# Mutating a nanobody against a DUF5675 protein

The target is a DUF5675 domain-containing protein from Bacteroidales.

Target sequence: MRLTLVRTYRQGGYTSGVLFAGEEMMAHTLEPPWRNLRMERKVKGQTAIPEGIYRVVLAPSTRFGRKMPRLLDVPGFKAILMHWGNTVADTQGCILVGRRDKNGTLRASRRTFEKLYQRLRQAEEAEDSVRLIVQ

Starting nanobody, numbered sequentially rather than by an antibody scheme: QVQLVETGGGLVQPGGSLKLSCAASGSIFRIIEVGWYRQAPGKQRELVATMISSGGPYSEDSVKGRFTISRDNAKNTVYLQMNSLKPEDTAVYYCNAFIYQSGVRDYWGQGTQVTVSS

The two are predicted to dock like this:
Amino acid sequence: MRLTLVRTYRQGGYTSGVLFAGEEMMAHTLEPPWRNLRMERKVKGQTAIPEGIYRVVLAPSTRFGRKMPRLLDVPGFKAILMHWGNTVADTQGCILVGRRDKNGTLRASRRTFEKLYQRLRQAEEAEDSVRLIVQ
Amino acid sequence: QVQLVETGGGLVQPGGSLKLSCAASGSIFRIIEVGWYRQAPGKQRELVATMISSGGPYSEDSVKGRFTISRDNAKNTVYLQMNSLKPEDTAVYYCNAFIYQSGVRDYWGQGTQVTVSS
């Protein structure tokens, strides 16, 4: 299964994007501010993850009390999840999913997340490995 | 439109090597990911190895250490170096380009046959 995060806005205090599953649009996304990590240092809790291809697994999260989509082997980051949230204050590096409400905010994030989660469950049951392309 | 042409397939003995090439041509696009898939008879097409424009390679565990994806941007060409070939690597190998415009879209080559047999 191929997930693709296309970042469409990288200015100011947040990063916005669109998440695709194959060719299907699944969600809008929100992340911390984007930084060119080749040229500057990461700011803890204030930095979007680097571009790359990451394997995604459903793994237990003590924070959420359930299995959550986790990105593996993110350089310089730990415990990066995809989860619900409405504003950039709800993330320190994780990818928030939802429907774009205003610039820099999401709505219906839990409902949007549960749709994504069911697609990831289906991929896991089919033994179809999941990769996320982050642009 | 994007056109992809694979070359370099053929018959090889177990333990041998091949280098596949995929030449890309067509209109300017934002390429998200390029790479290689394969399909054995009676099986679904499966991912082999891909990379993004920033150079981050990704490969499946079944080919790690044996297959290496690379890119020559000057020639708009992506390569798959295949070493230590096994009979289970026998398949049609397809070049893929995944492109963003107003949405996302896959482009596929016609495929090249790789046969590993004594």
């Amino acid at each position: 299964m191929r997930l693709t995060l296309v970042r469409t806005y990288r200015q100011g205090g947040y990063t916005s994007g669109v998440l695709f599953a194959g060719e299907e649009m699944m969600a809008h996304t929100l992340e911390p501010p984007w930084r060119n990590l080749r040229m500057e240092r990461k700011v803890k809790g204030q930095t979007a993850i680097p571009e790359g291809i990451y394997r995604v697994v459903l793994a237990p999260s003590t924070r959420f009390g359930r299995k959550m989509p986790r990105l593996l082997d993110v350089p310089g980051f730990k415990a990066i999840l995809m989860h619900w949230g409405n504003t950039v204050a709800d993330t320190q590096g994780c990818i928030l999913v939802g429907r774009r409400d205003k610039n820099g905010t999401l709505r219906a994030s839990r409902r949007t997340f549960e749709k994504l989660y069911q697609r990831l469950r289906q991929a896991e049951e089919a033994e179809d490995s999941v990769r996320l392309i982050v642009q | 439109q994007v056109q992809l042409v694979e070359t370099g397939g053929g018959l090889v003995q177990p333990g041998g090597s091949l280098k596949l090439s995929c030449a890309a041509s067509g209109s300017i696009f934002r390429i998200i990911e390029v790479g290689w898939y394969r399909q054995a008879p009676g099986k679904q097409r499966e991912l082999v190895a891909t990379m993004i424009s920033s150079g981050g390679p990704y490969s499946e565990d079944s080919v790690k250490g044996r297959f290496t994806i690379s890119r020559d941007n000057a020639k708009n060409t992506v390569y798959l170096q295949m070493n230590s070939l096994k009979p289970e690597d026998t398949a049609v190998y397809y070049c893929n380009a995944f492109i963003y415009q107003s949405g996302v879209r896959d482009y596929w080559g016609q495929g090249t046959q790789v046969t590993v047999s004594s």

Every structure and effect described here is a computational prediction, unconfirmed by experiment.

## Step 1: S59T and N96T

The nanobody's S59 (CDR2) grazes target R55, and its N96 (CDR3) grazes target R2. With threonine at both, the variant is predicted to perform worse than the starting design. No reliable pose emerges to explain why, and the start remains the working design.

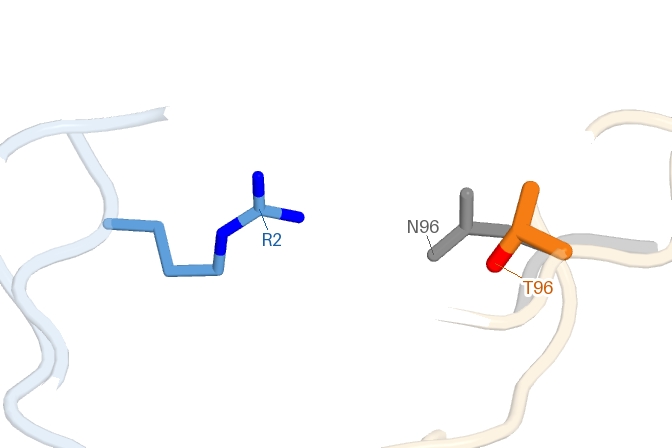
N96T beside target R2, with the old side chain gray, the new one orange and the target blue. Here and below, any dashes link polar atoms that lie close in one sampled model; a bond that most other predictions lack is treated as absent in the text.

## Step 2: Y58H

Y58 in CDR2 lies against target I53 and R131 and hydrogen-bonds to R55. Introduce Y58H and you get a decline in predicted binding. The pose becomes uncertain, but I suspect histidine is too small and polar to cover this patch.

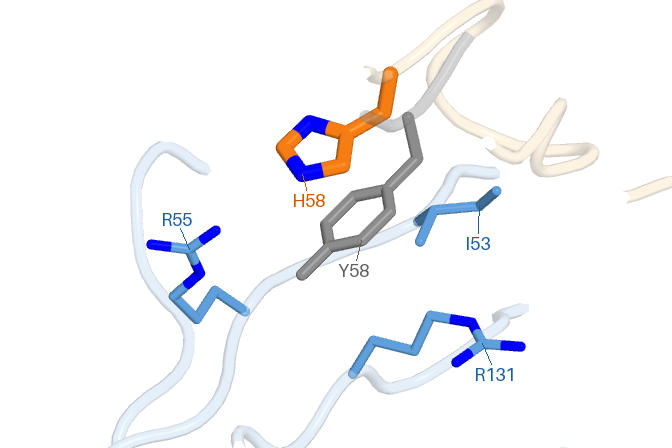
Y58H laid onto the earlier pose, with target I53, R55 and R131.

## Step 3: V104P and R105K

In CDR3, V104 rests on target F20 and E23, while R105 brushes E23. I'd call this pair a predicted winner for binding, and it enters the working design. P104 keeps the F20 contact, K105 settles against E23, and nanobody R30 no longer sits near the like-charged target R10. Proline may steady the loop, though neither mutation can be credited alone.

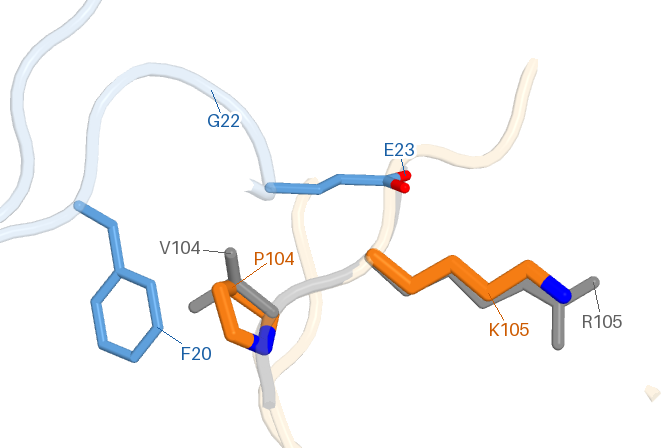
V104P and R105K with target F20, G22 and E23.

## Step 4: F98I

F98 in CDR3 sits against target R2, T4 and G22. The effect of F98I on modelled binding is severely detrimental. The nanobody docks differently, with I98 on target T8, V18 and F20. A branched aliphatic side chain probably cannot replace the flat ring in the original arrangement.

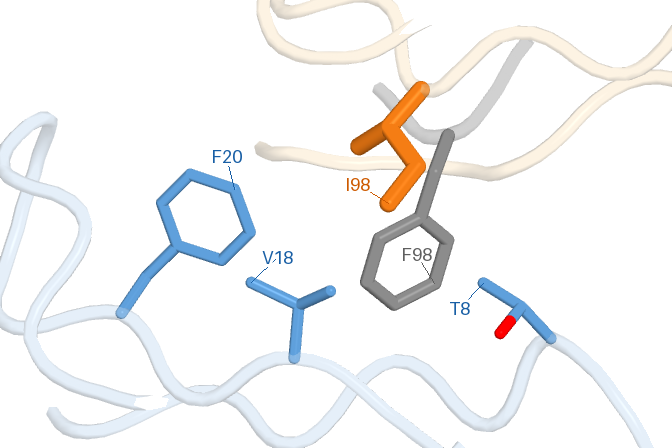
F98I with target T8, V18 and F20, the old binder laid onto the new pose.

## Step 5: F98L

Leucine now replaces the same ring over target R2, T4 and G22. In the prediction, this variant performs worse than the working design. L98 retains only R2, which suggests that an aromatic ring fills this site better.

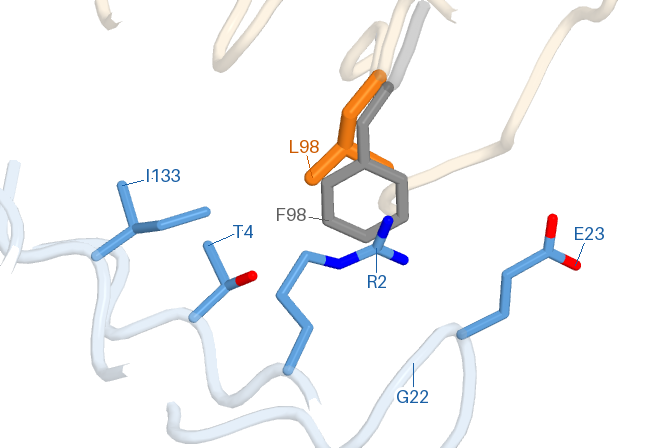
F98L with target R2, T4, G22, E23 and I133.

## Step 6: D106G

D106 in CDR3 forms a salt bridge with target R2 and a backbone hydrogen bond with target E23, despite E23's like charge. Put glycine here and predicted binding falls steeply. There is no dependable pose, but losing the carboxylate and loosening the backbone could both contribute.

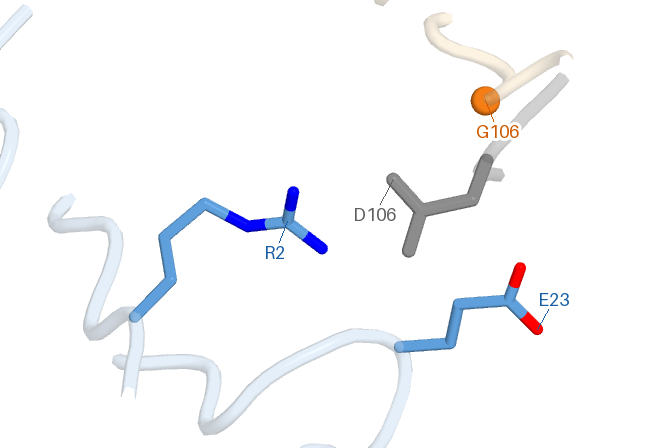
D106G laid onto the earlier pose, with target R2 and E23.

## Step 7: P104I

The nanobody's P104 leans on target F20. I'd call P104I a heavy loser for predicted binding. The complex has no trustworthy pose. Since isoleucine is also hydrophobic, I infer that proline's compact shape or backbone constraint matters.

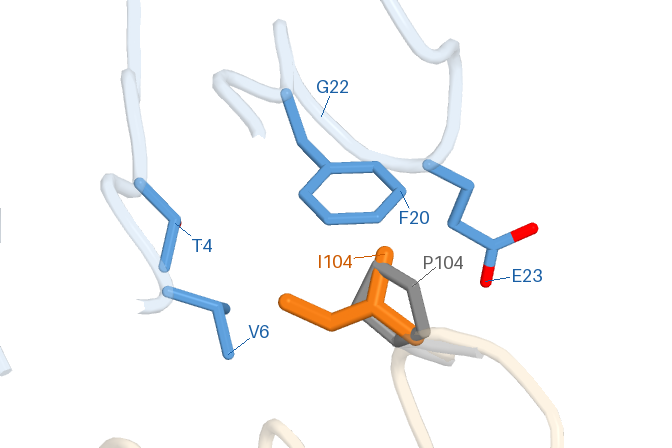
P104I with target T4, V6, F20, G22 and E23.

## Step 8: T50D and S59W

In CDR2, T50 lightly touches target I53 and R131, and S59 skims R55. Together, the mutations have a strongly detrimental effect on computed binding. With no credible pose, I can only guess at a buried charge or an oversized tryptophan.

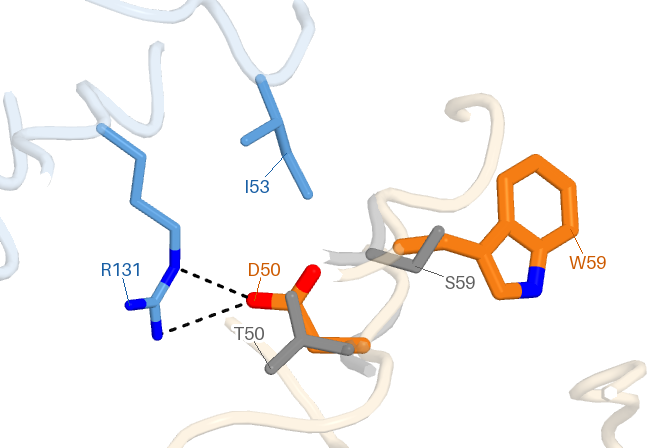
T50D and S59W with target I53 and R131.

## Step 9: P57T

P57 in CDR2 makes no consistent contact with the target. The P57T variant is predicted to perform far better than the working design, and replaces it. T57 only grazes target I53, while nanobody I52 gains packing against target I133. These contacts hardly explain so large a gain; perhaps removing proline lets the loop seat better.

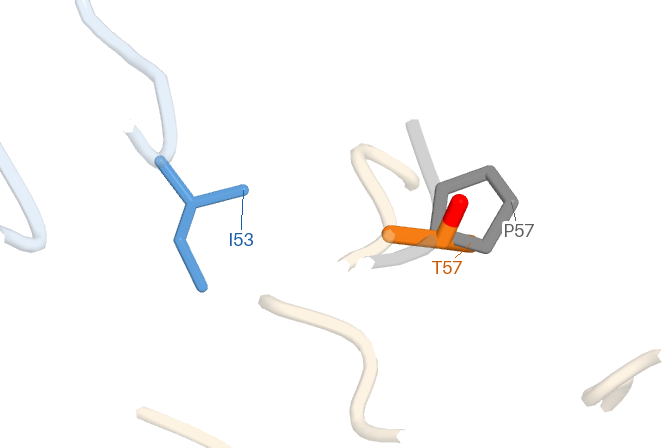
P57T beside target I53.

## Step 10: E33Q

E33 in CDR1 forms salt bridges with target R2 and R131 and lies against I133. Introduce E33Q and you get a sharp decline in expected binding. The pose changes, leaving Q33 on target V6. Glutamine is nearly the same size, so lost charge is the likely cause.

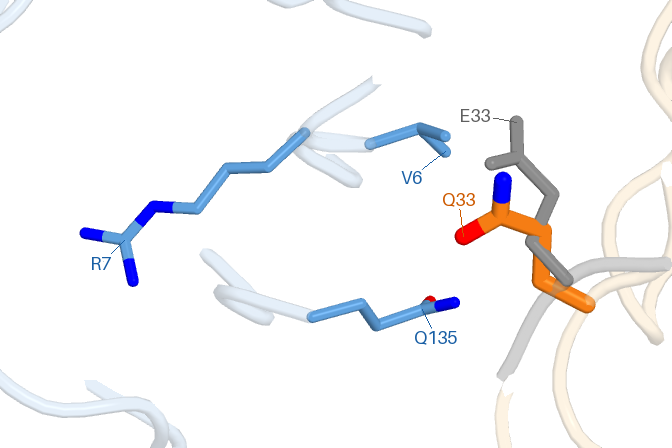
E33Q with target V6, R7 and Q135, the old binder laid onto the new pose.

## Step 11: E33D and P104R

Nanobody E33 pairs with target R2 and R131, and P104 currently touches target F20 and E23. I'd call this combination a big loser for modelled binding. In a different pose, D33 hydrogen-bonds to target Q135 and R104 skims target I53 and I133. The shorter acid, the bulky arginine or both could be responsible.

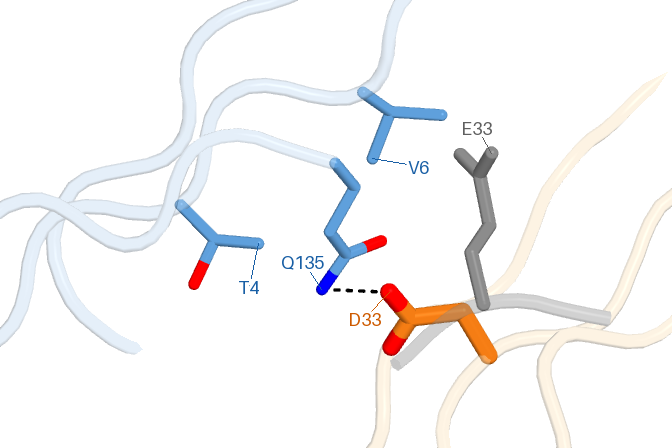
E33D with target T4, V6 and Q135, the old binder laid onto the new pose.

## Step 12: G56Y

G56 in CDR2 just reaches target I53. The predicted effect of G56Y on binding is very unfavorable. Y56 actually adds packing, against target E51, G52 and I53, so the contacts don't explain the loss. The rigid ring may be awkward for the loop to accommodate.

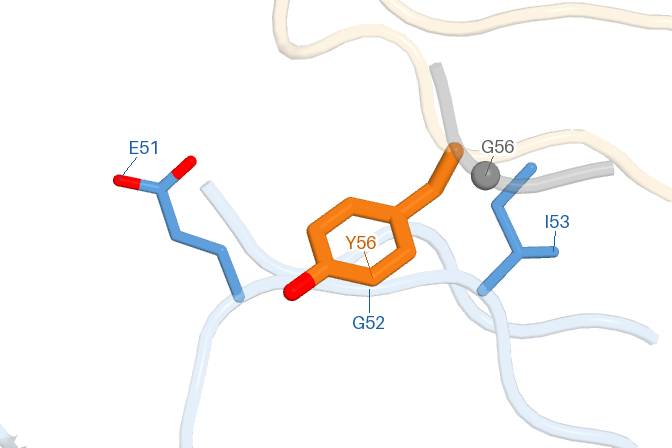
G56Y with target E51, G52 and I53.

## Step 13: I52T and P104S

Nanobody I52 covers target G52, I53 and I133, while P104 meets target F20 and E23. The double mutant is computed to perform far worse than the working design. T52 keeps only I53, and S104 touches F20 and hydrogen-bonds to the E23 backbone. Despite some new CDR3 packing, nanobody E33 loses its bridge to target R2, and Y58 its packing against target R55. Reduced hydrophobic coverage plausibly contributes, but I can't separate the mutations.

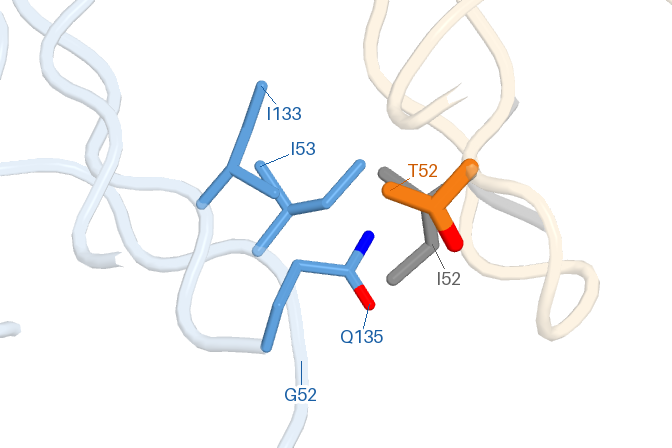
I52T with target G52, I53, I133 and Q135.

## Step 14: G56Q and Y58M

Nanobody G56 brushes target I53, and Y58 lies across target I53, R55 and R131, hydrogen-bonding to R55. Introduce both mutations and predicted binding improves, so both join the working design. Q56 contacts target G52 and I53 and hydrogen-bonds to the I53 backbone. M58 gives up tyrosine's hydrogen bond but extends its packing to target Y54. Nanobody Y37 and N96 also gain hydrogen bonds to target R2. Flexible side chains may follow this strand better, though either mutation could supply the gain.

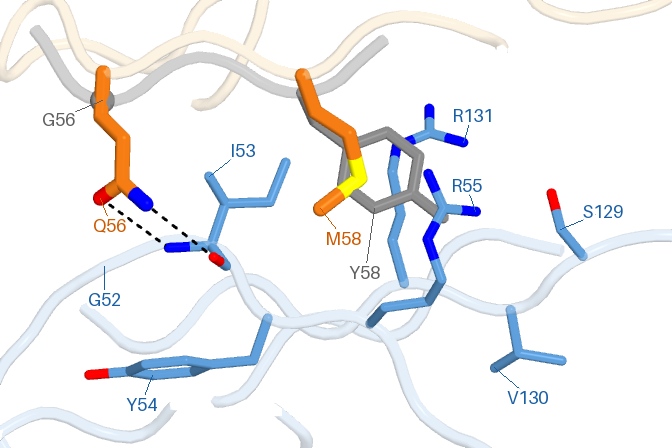
G56Q and Y58M with target G52, I53, Y54, R55 and R131.

## Step 15: E33Y

Nanobody E33 still bridges target R2 and R131 and touches I133. I'd call E33Y a major loser for predicted binding. Y33 hydrogen-bonds to target R2 and rests on R2, T4 and I133, but the salt bridges vanish. Neighboring contacts rearrange, with nanobody I32 leaving T4 and I133, and Y37 losing its bond to R131. Packing apparently cannot substitute for charge here.

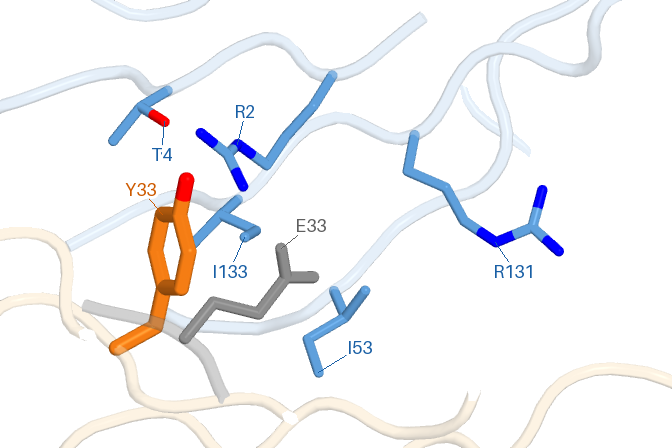
E33Y with target R2, T4, I53, R131 and I133.

## Step 16: F98Y and Y100L

In CDR3, F98 now contacts target R2 and G22, and Y100 covers target V6 and F20. The pair's effect on modelled binding is about neutral, so the working design stands. Y98 keeps the ring's contacts and adds hydrogen bonds to target T4 and the G22 backbone. L100 retains only V6, and nanobody Y37 loses its bond to R2. Gains and losses may cancel.

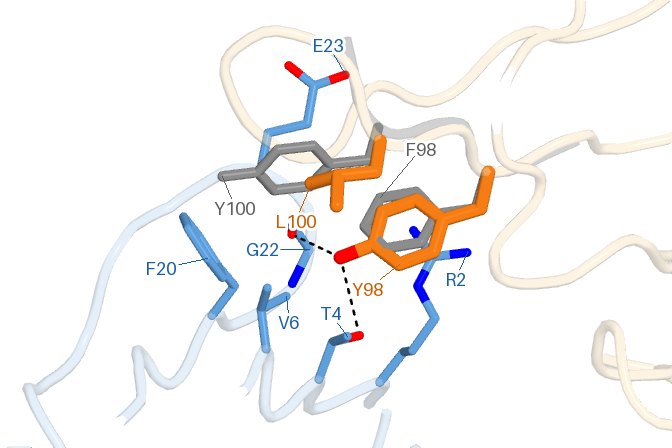
F98Y and Y100L with target R2, T4, V6, F20 and G22.

## Step 17: E33D and K105Q

Nanobody E33 engages target R2, R131 and I133, while K105 now only grazes target E23. This variant is predicted to perform on par with the working design and is not adopted. D33 keeps the R2 bridge and I133 contact but loses R131. Q105 still grazes E23, and nanobody P104 gains packing there. The shorter acid seems tolerable, which points toward P104R as the problem in step 11, although the background differs.

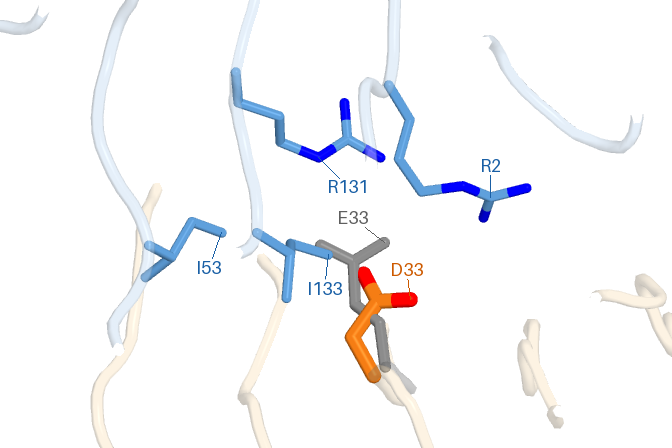
E33D with target R2, I53, R131 and I133.

## The final design

The best design carries G56Q, P57T, Y58M, V104P and R105K. It is predicted to bind far better than the start, with a confidently modelled interface.

Final sequence: QVQLVETGGGLVQPGGSLKLSCAASGSIFRIIEVGWYRQAPGKQRELVATMISSGQTMSEDSVKGRFTISRDNAKNTVYLQMNSLKPEDTAVYYCNAFIYQSGPKDYWGQGTQVTVSS

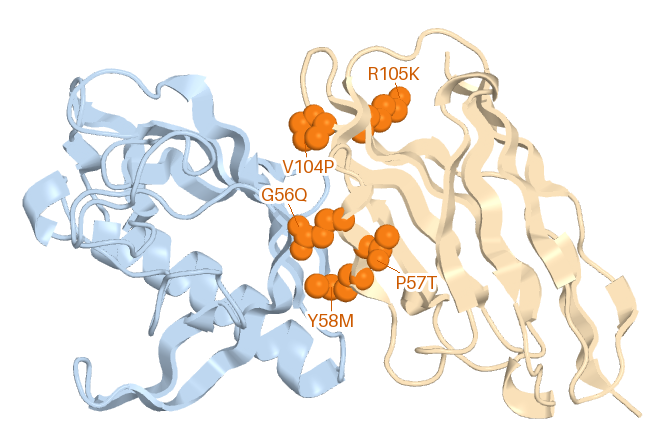
The final complex, with the target pale blue, the nanobody pale orange and the mutated side chains as orange spheres.

## What this target wants

The predictions favor acids facing the target's arginines. Nanobody E33 pairs with target R2 and R131, and D106 with R2, supported by hydrogen bonds from nanobody Y37 and N96. Aspartate appears acceptable at 33, whereas glutamine or tyrosine there, or glycine at 106, is very costly.

Around those charges, they favor close packing on the target's strands. In CDR3, that means an aromatic ring at 98 rather than leucine or isoleucine, with Y100 over target V6 and F20, and proline at 104 against F20. Every variant that removes this proline fares far worse. Nanobody I32 and I52 provide hydrophobic cover for target I133.

Along target G52 to R55, the preferred CDR2 has threonine rather than proline at 57, plus the flexible pair Q56 and M58. Tyrosine at 56 and histidine at 58 are best avoided. Extra contacts alone are a poor guide, since a large predicted gain comes from position 57, which scarcely meets the target.